# Changing interface residues in a minibinder against a DUF1330 protein

The target is a DUF1330 domain-containing protein from unclassified Pelagibacteraceae, and the binder is a helical miniprotein of 85 residues. Every structure and binding outcome here is a computational prediction, not an experimental measurement.

Target sequence: MKKSKSKVQNMKKGYLIVRINISDTELFKQYPPLSTKAVEKFGGKYLIRGGTFEVVEGKWPAERTTVVEFESFDKAKEFYNSLEYNEAKKVRQESADTDFILIEGY

Starting binder sequence: SEEEANKAKQAFFLALFEQQSAEYKAELAKEGKGLNKEQAKVFAKLVKEIGENLVKAINGATPDEAEDILQISMNDLKKKTKALQ

A model of the two together, with the target as the first chain:
Amino acid sequence: MKKSKSKVQNMKKGYLIVRINISDTELFKQYPPLSTKAVEKFGGKYLIRGGTFEVVEGKWPAERTTVVEFESFDKAKEFYNSLEYNEAKKVRQESADTDFILIEGY
Amino acid sequence: SEEEANKAKQAFFLALFEQQSAEYKAELAKEGKGLNKEQAKVFAKLVKEIGENLVKAINGATPDEAEDILQISMNDLKKKTKALQ
């Protein structure tokens, strides 16, 4: 059994999806510059950043939703665990309650 | 100069915040949730205070970061306004 000879090099993207409820607004305002810098270092692209939304069914208990796309799931994991994101992570955790997932794209 | 460009950015985003705040107040009135006189005074104070903090927070920030901080500031205003009612 051999691997495909016509392999296409289309890697599945990696995403972070974050639901954010800010508890300390003034501290949280320090987060966007820090998070942007880290996201860009790992080649991330903001697809959604606090966009207006409407709950059409069920529940979405968040005041902000953020979605970032990375070139792969592994890259998203590298970002989250990086030294470069660490300062931003601490600020976010101190200033907001979040549900933070990493998820592989289709 | 960089200082003049930064001050222009701060003024632009403050004006935008004030415009969005006024739009929000008008939307409340259209929805039957208009502010009474006492609430309107507190609202005006909130717009001033949050606006001053917005200007400080976007100092040196990129336009994209400033836009995000503007959204955060508007959400803060909306939460505090809902708490008045």
């Amino acid at each position: 059994m051999k691997k495909s000879k016509s392999k296409v090099q289309n890697m599945k993207k990696g995403y972070l999806i974050v639901r954010i409820n800010i508890s300390d607004t003034e501290l949280f305002k320090q987060y966007p510059p820090l998070s942007t810098k880290a996201v860009e270092k790992f080649g991330g692209k903001y697809l959604i950043r606090g966009g207006t939304f409407e709950v059409v069914e069920g529940k979405w208990p968040a005041e902000r939703t953020t979605v970032v796309e990375f070139e792969s799931f592994d890259k998203a994991k590298e970002f989250y665990n990086s030294l470069e994101y660490n300062e931003a992570k601490k600020v976010r955790q101190e200033s907001a309650d979040t549900d933070f997932i990493l998820i592989e794209g289709y | 100069s960089e200082e003049e460009a930064n001050k222009a950015k701060q003024a632009f985003f403050l004006a935008l915040f004030e415009q969005q705040s006024a739009e929000y107040k008008a939307e409340l009135a259209k929805e039957g949730k208009g502010l009474n006189k006492e609430q309107a005074k507190v609202f005006a104070k909130l717009v001033k205070e949050i606006g001053e903090n917005l200007v400080k927070a976007i100092n040196g920030a990129t336009p994209d970061e400033a836009e995000d901080i503007l959204q955060i500031s508007m959400n803060d205003l909306k939460k505090k306004t809902k708490a008045l009612q």

The starting binder meets the target mainly through helix 3. Binder E65 lies against target P33 and T36, while binder D68 forms salt bridges with target R49 and R64. Binder I69 rests on target K29 and P32, and binder I72 sits among target I22, F28, P32 and R64. Farther along, binder D76 hydrogen-bonds to target T25, close to the like charge of target E26. Binder K79 reaches target E63 and the backbone of target I22. From helix 2, binder N53 and A57 touch target E26 and K29, respectively.

Each variant is made from the reference, meaning the best design so far, and is compared with it. All changes are in the binder.

## Variant 1: D68E

Binder D68, on helix 3, touches target P32 and pairs with target R49 and R64. Glutamate keeps its charge and adds a methylene group. Here is what D68E does to this binder: it raises predicted affinity.

E68 keeps the salt bridges and also lies against target R64. Elsewhere, binder N75 gains a hydrogen bond to target E63, while binder I69 loses touch with target P32. The longer reach may let the helix settle more favorably near the arginines. This variant becomes the reference.

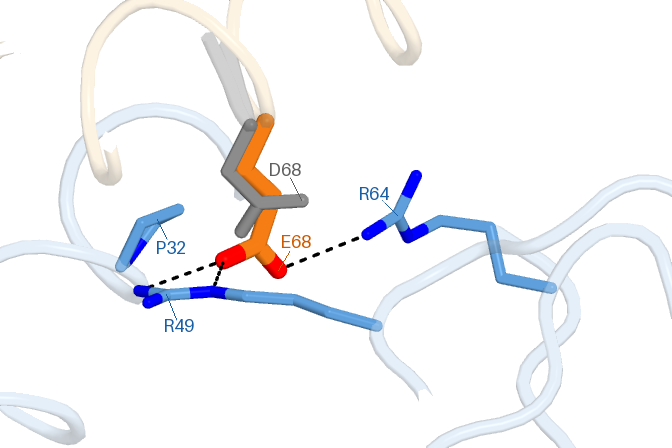
D68E beside target P32, R49 and R64, with the old side chain in gray, the new one in orange and target residues in blue. Throughout, dashed lines are the polar contacts of just the one model drawn; a bond that most other predictions lack is treated as absent in the text.

## Variant 2: N75Y

Binder N75, on helix 3, hydrogen-bonds to target E63 and is changed to tyrosine. The binder with N75Y is predicted to underperform the reference by a wide margin.

The ring contacts target I22 and E63, and binder I69 regains target P32, but the hydrogen bond is gone. Binder K79 also loses its bond to the target I22 backbone, and binder I72 parts from target R64. The bulky ring probably displaces its neighbors, and the change is dropped.

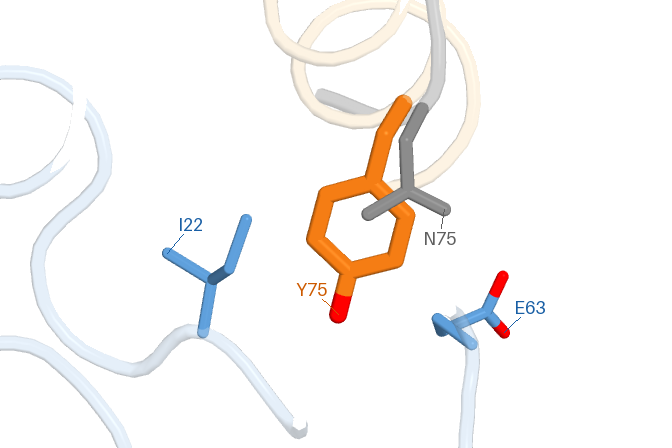
N75Y with target I22 and E63.

## Variant 3: D76T

Binder D76, on helix 3, rests against target T25 near the negative charge of target E26. Threonine is neutral and branches close to the backbone. Relative to the reference, D76T seems to strongly disfavor formation of the modelled complex.

The binder can no longer be placed reliably, so contacts offer no explanation. Threonine's modest suitability for helices might contribute. D76 stays.

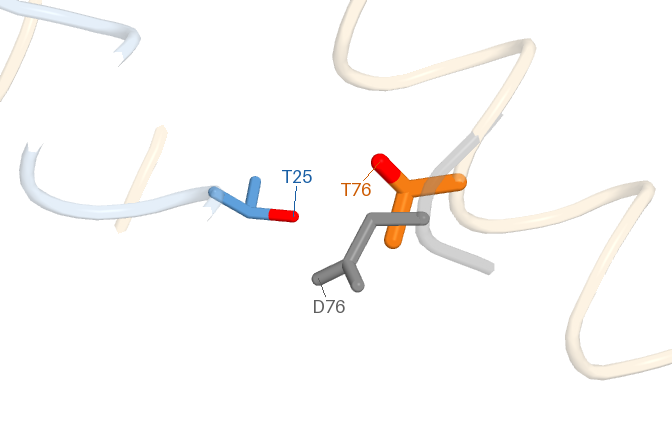
D76T next to target T25.

## Variant 4: Q71E, N75K and K79E

These changes all alter charge on helix 3. Binder Q71 hydrogen-bonds to target R64 and the target R49 backbone, and binder N75 to target E63. Binder K79 pairs with that same glutamate and bonds to the target I22 backbone. What happens to predicted binding with these changes is that it falls steeply.

No dependable arrangement of the complex emerges. Putting an acid at position 79 plausibly turns attraction to target E63 into repulsion, but the effects cannot be separated. None of the changes is kept.

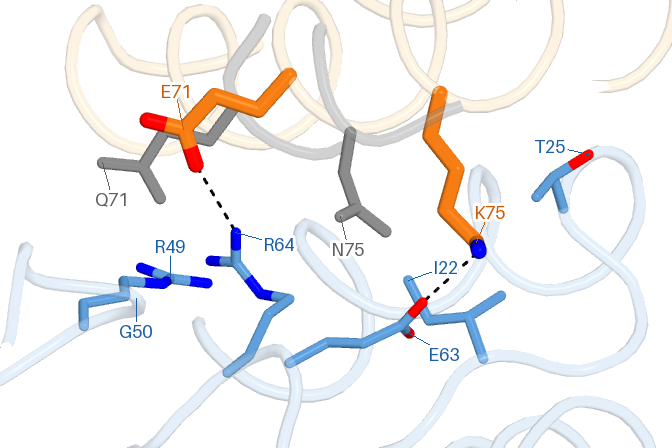
Q71E and N75K amid target residues including R49, E63 and R64.

## Variant 5: E65L, E68F and Q71W

Hydrophobic side chains replace polar ones on helix 3. Binder E65 touches target P33 and T36, while binder E68 and Q71 make polar contacts with target R49 and R64. Here is what the combination does: it greatly lowers predicted affinity.

The binding geometry becomes uncertain. Large rings may crowd the target's arginines, although no single change can be blamed. The reference stands.

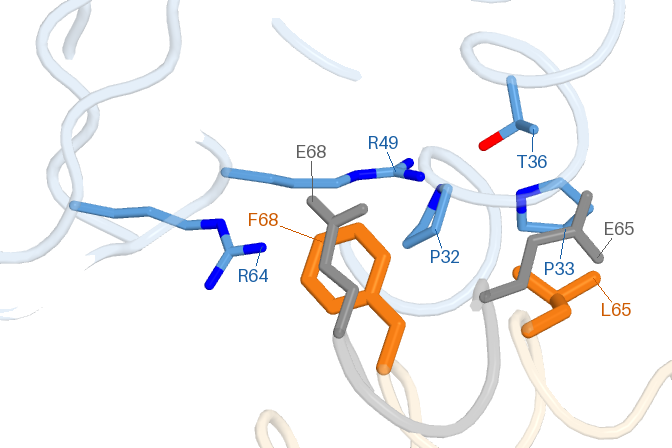
E68F and E65L with target P32, P33, T36, R49 and R64.

## Variant 6: N53S

Binder N53, on helix 2, leans against target E26 and is shortened to serine. The binder with N53S is predicted to outbind the reference.

S53 hydrogen-bonds to target E26 and K29, and binder I69 recovers its contact with target P32. A hydroxyl can both donate and accept hydrogen bonds, which probably suits a spot between an acid and a lysine. N53S joins D68E in the new reference.

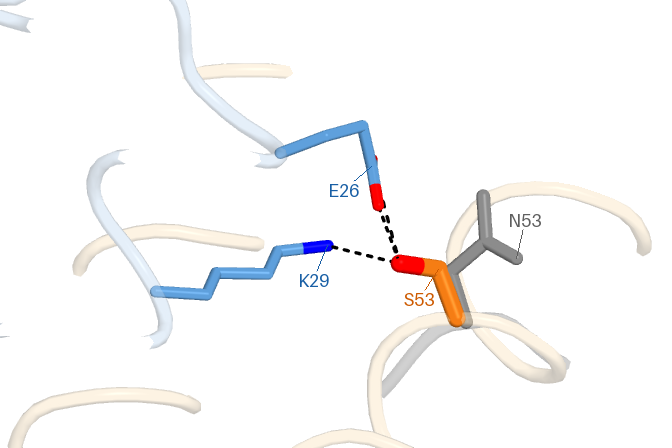
N53S beside target E26 and K29.

## Variant 7: L54F, I69M and D76Y

Binder L54, on helix 2, only grazes target K29. On helix 3, binder I69 lies against target K29 and P32, and binder D76 against target T25. Relative to the reference, these changes seem to make the complex much less favorable in the prediction.

There is no trustworthy bound structure to inspect. Added bulk may keep the binder from seating against this target helix, though the individual contributions are unknown. The set is discarded.

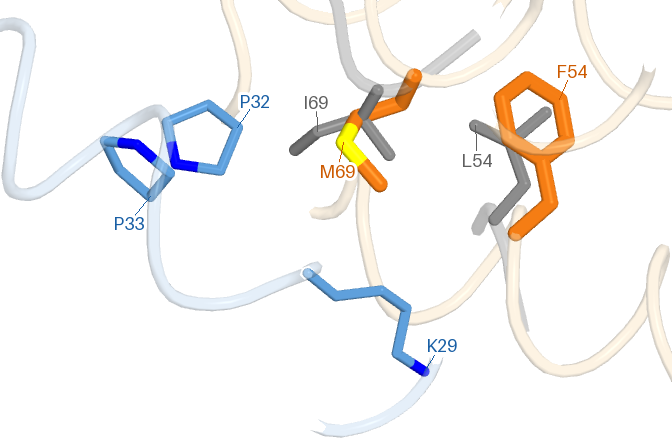
I69M and L54F near target K29, P32 and P33.

## Variant 8: E65D, I72Q and D76P

Along helix 3, binder E65 touches target P33 and T36, binder I72 nestles among target I22, F28, K29 and R64, and binder D76 meets target T25. With these changes, computed binding goes sharply down.

The prediction does not settle on a placement. Glutamine puts a polar group into a largely hydrophobic site, and proline can disrupt the middle of a helix, so either could be responsible. The reference is retained.

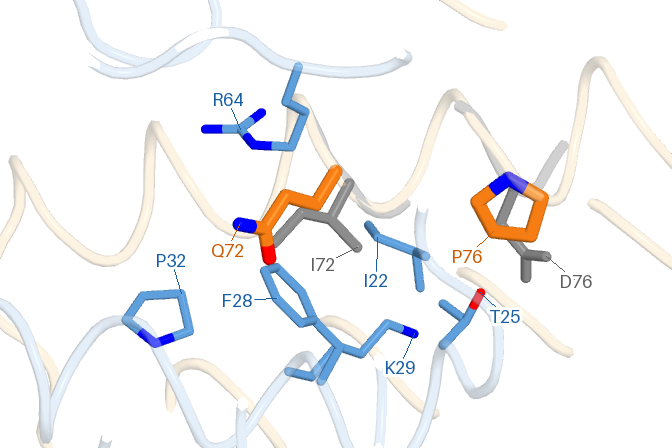
I72Q and D76P, laid onto the earlier design's pose, with target residues including I22, T25 and F28.

## Variant 9: E65D, E68D and N75L

Binder E65, against target P33 and T36, is shortened. Binder E68, paired with target R49 and R64, returns to aspartate. Binder N75, hydrogen-bonded to target E63, becomes leucine. Here is what these changes do together: they raise predicted affinity.

D65 keeps its neighbors while adding a hydrogen bond to target T36 and a salt bridge with target R49. D68 still pairs with the arginines, and L75 lies against target E63 and R64, though binder I72 loses target K29. The gain could come from the new polar contacts, from leucine covering the carbon stems of charged side chains, or from both. The reference now differs from the start by N53S, E65D and N75L.

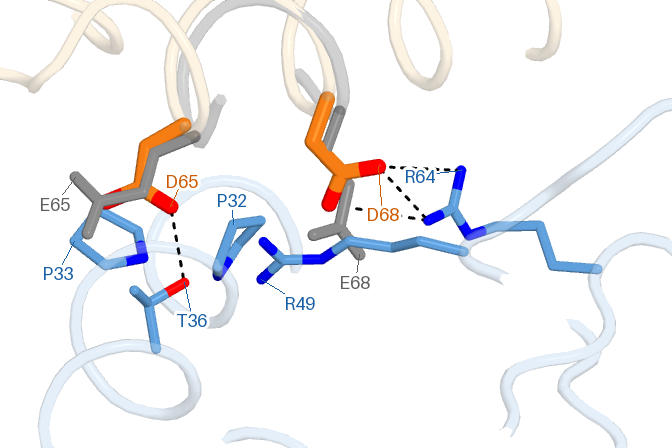
E68D and E65D with target P32, P33, T36, R49 and R64.

## Variant 10: D65M

Binder D65, which hydrogen-bonds to target T36 and pairs with target R49, becomes methionine. The binder with D65M is expected to bind less well than the reference.

M65 spreads over target P32, P33 and T36 without those polar contacts. Binder I69 loses target P32, while binder D76 gains a hydrogen bond to target T25. Extra nonpolar contact apparently does not replace a well-placed carboxylate, and D65 stays.

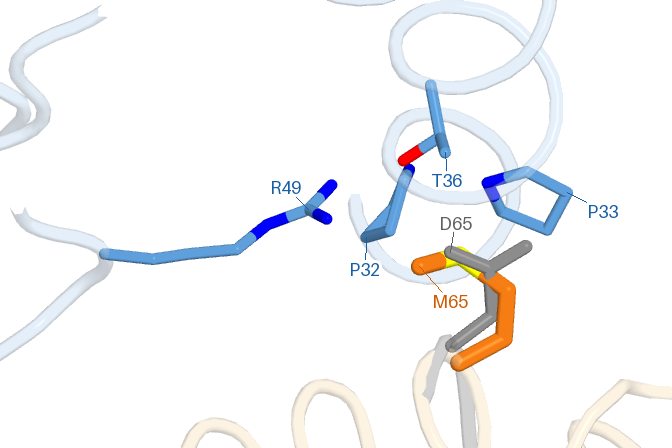
D65M beside target P32, P33, T36 and R49.

## Variant 11: A66S

Binder A66, on helix 3, makes no lasting contact with the target, and serine adds a hydroxyl to it. Relative to the reference, A66S seems to leave predicted complex formation about the same.

S66 does not engage the target either, which likely explains the tolerance. The change is not carried forward.

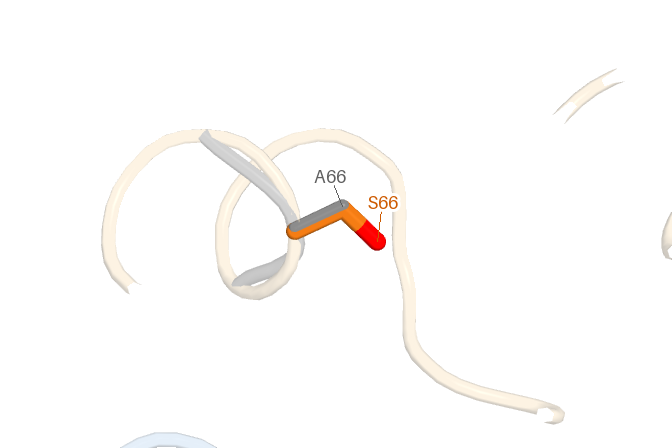
A66S, with no target residue close enough to be drawn.

## Variant 12: K79W

Binder K79 forms a salt bridge with target E63 and a hydrogen bond to the target I22 backbone. Tryptophan replaces its charged tip with a broad ring. What happens to predicted binding with K79W is that it drops a long way.

W79 touches the same target residues but makes neither polar interaction, and binder I72 loses target R64. This suggests that lysine's amino group matters more than filling the space. K79 is kept.

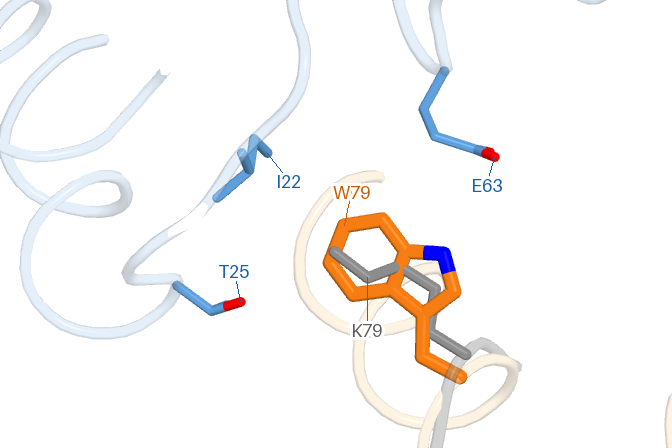
K79W with target I22, T25 and E63.

## Variant 13: L75F

Binder L75, lying against target E63 and R64, is enlarged to phenylalanine. Here is what L75F does: it lowers computed affinity.

F75 only brushes target E63, and binder K79 fits less closely against that residue. As with tyrosine, an aromatic ring seems to be a poor shape for this position and to disturb the nearby lysine. Leucine remains.

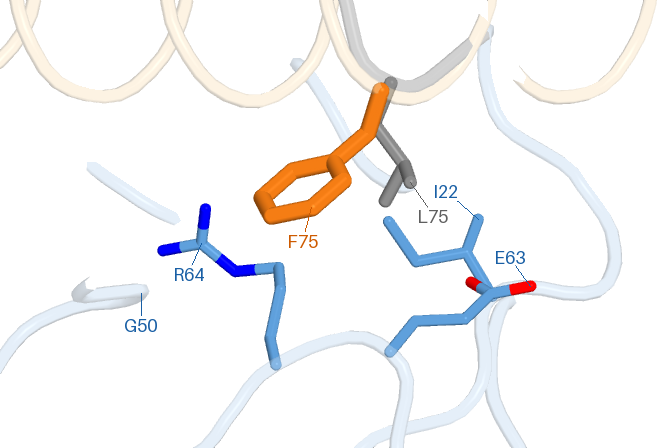
L75F near target I22, G50, E63 and R64.

## Variant 14: D76E

Binder D76, touching target T25 and close to target E26, is lengthened with its charge intact. The binder with D76E roughly matches the reference in predicted binding.

E76 reaches target K29 to form a salt bridge, yet it remains near the like charge of target E26. The cost of ordering a longer side chain may offset the new attraction. The reference keeps D76.

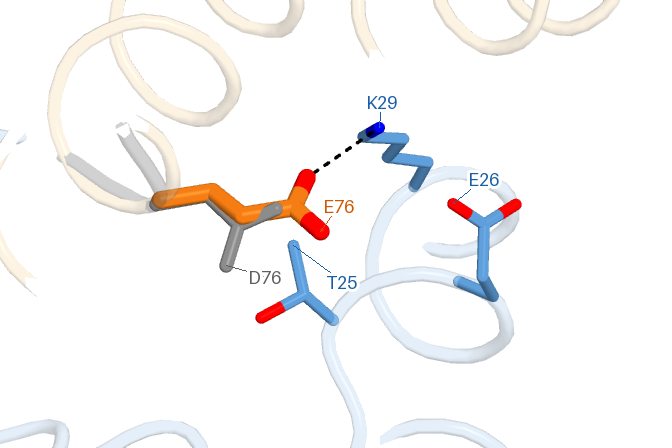
D76E beside target T25, E26 and K29.

## Variant 15: A57D, D68K and I72F

Binder A57, on helix 2, touches target K29. Binder D68 pairs with target R49 and R64, and binder I72 fits among target I22, F28 and R64. Relative to the reference, this combination is predicted to weigh heavily against complex formation.

Where the binder sits is now unclear. Lysine facing arginines should be repulsive, and phenylalanine may overfill the isoleucine's site, but neither effect is isolated from the other or from A57D. All are set aside.

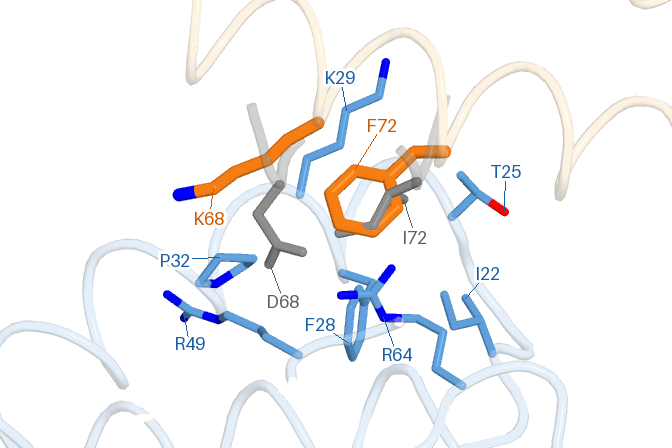
I72F and D68K among target residues including I22, F28, R49 and R64.

## Variant 16: K79S

Binder K79, which reaches target E63 and the target I22 backbone, is cut back to serine. With K79S, predicted binding goes down.

S79 has no consistent contact with the target, presumably because it is too short. Together with K79W, this points to a need for both reach and positive charge. The lysine stays.

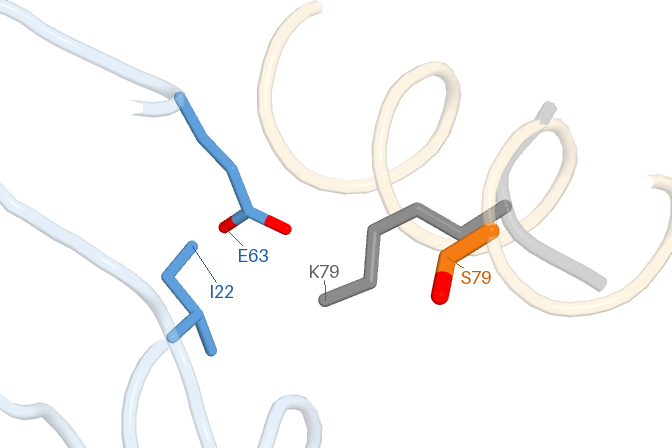
K79S with target I22 and E63.

## Variant 17: D68P

Binder D68 touches target P32 and forms salt bridges with target R49 and R64. Proline removes the charge and constrains the backbone. Here is what D68P does to this binder: it leaves predicted affinity about unchanged.

P68 still touches target P32 and R49, but the salt bridges disappear and binder L75 loses target R64. In exchange, binder I69 reaches target P33, binder I72 meets target K29, and binder Q71 hydrogen-bonds to the target R49 backbone. These gains may compensate, and proline is often better tolerated toward the start of a helix. The reference does not change.

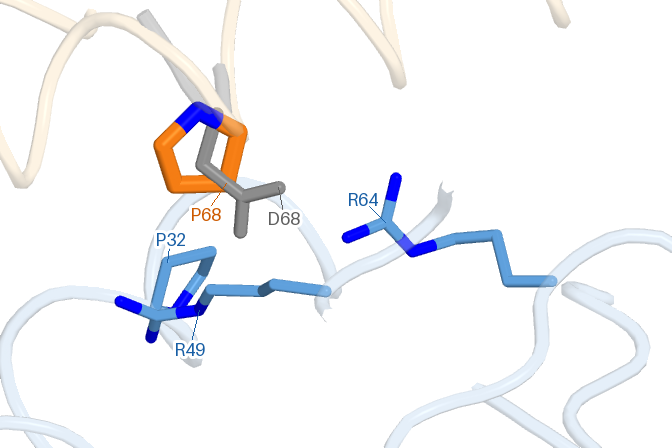
D68P next to target P32, R49 and R64.

## The best design

The best design is variant 9, which carries N53S, E65D and N75L, with position 68 back at its starting aspartate. It is predicted to bind far better than the start, and its interface is modelled with confidence.

Final binder sequence: SEEEANKAKQAFFLALFEQQSAEYKAELAKEGKGLNKEQAKVFAKLVKEIGESLVKAINGATPDDAEDILQISMLDLKKKTKALQ

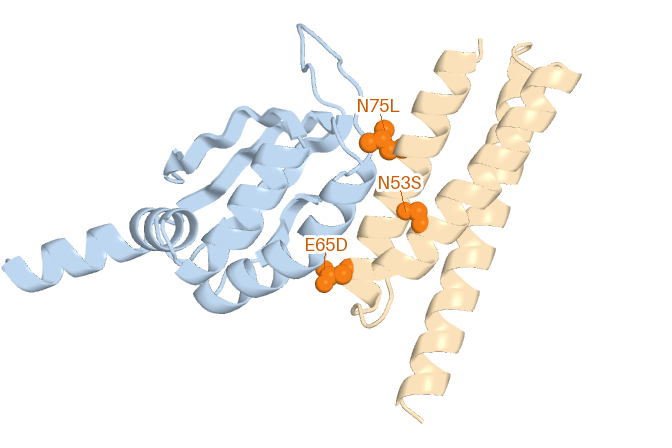
The whole final complex, with the target in pale blue, the binder in pale orange and the side chains that differ from the start as orange spheres.

## What this target wants from a binder

The predictions favor a helix with a compact hydrophobic center and complementary charges on either side. Binder I69 and I72 form that center, against target I22, F28, K29 and P32. They were changed only in combinations, so their exact requirements remain open. At binder position 75, leucine is favored over phenylalanine, and tyrosine also fares poorly.

On one side, the predictions favor aspartate at binder position 65, facing target T36 and R49. Binder position 68 suits an acid, although proline's result suggests that its salt bridges are replaceable. On the other side, binder position 79 favors lysine, which reaches target E63 and the target I22 backbone. Binder position 76 accepts either acid despite nearby target E26, and on helix 2, serine at position 53 links target E26 and K29.

The predictions argue against aromatic rings at binder positions 75 and 79, serine at 79, methionine at 65 and threonine at 76. Combinations that reverse the charge at 68 or 79, or add several bulky side chains to the binding face, are also strongly disfavored.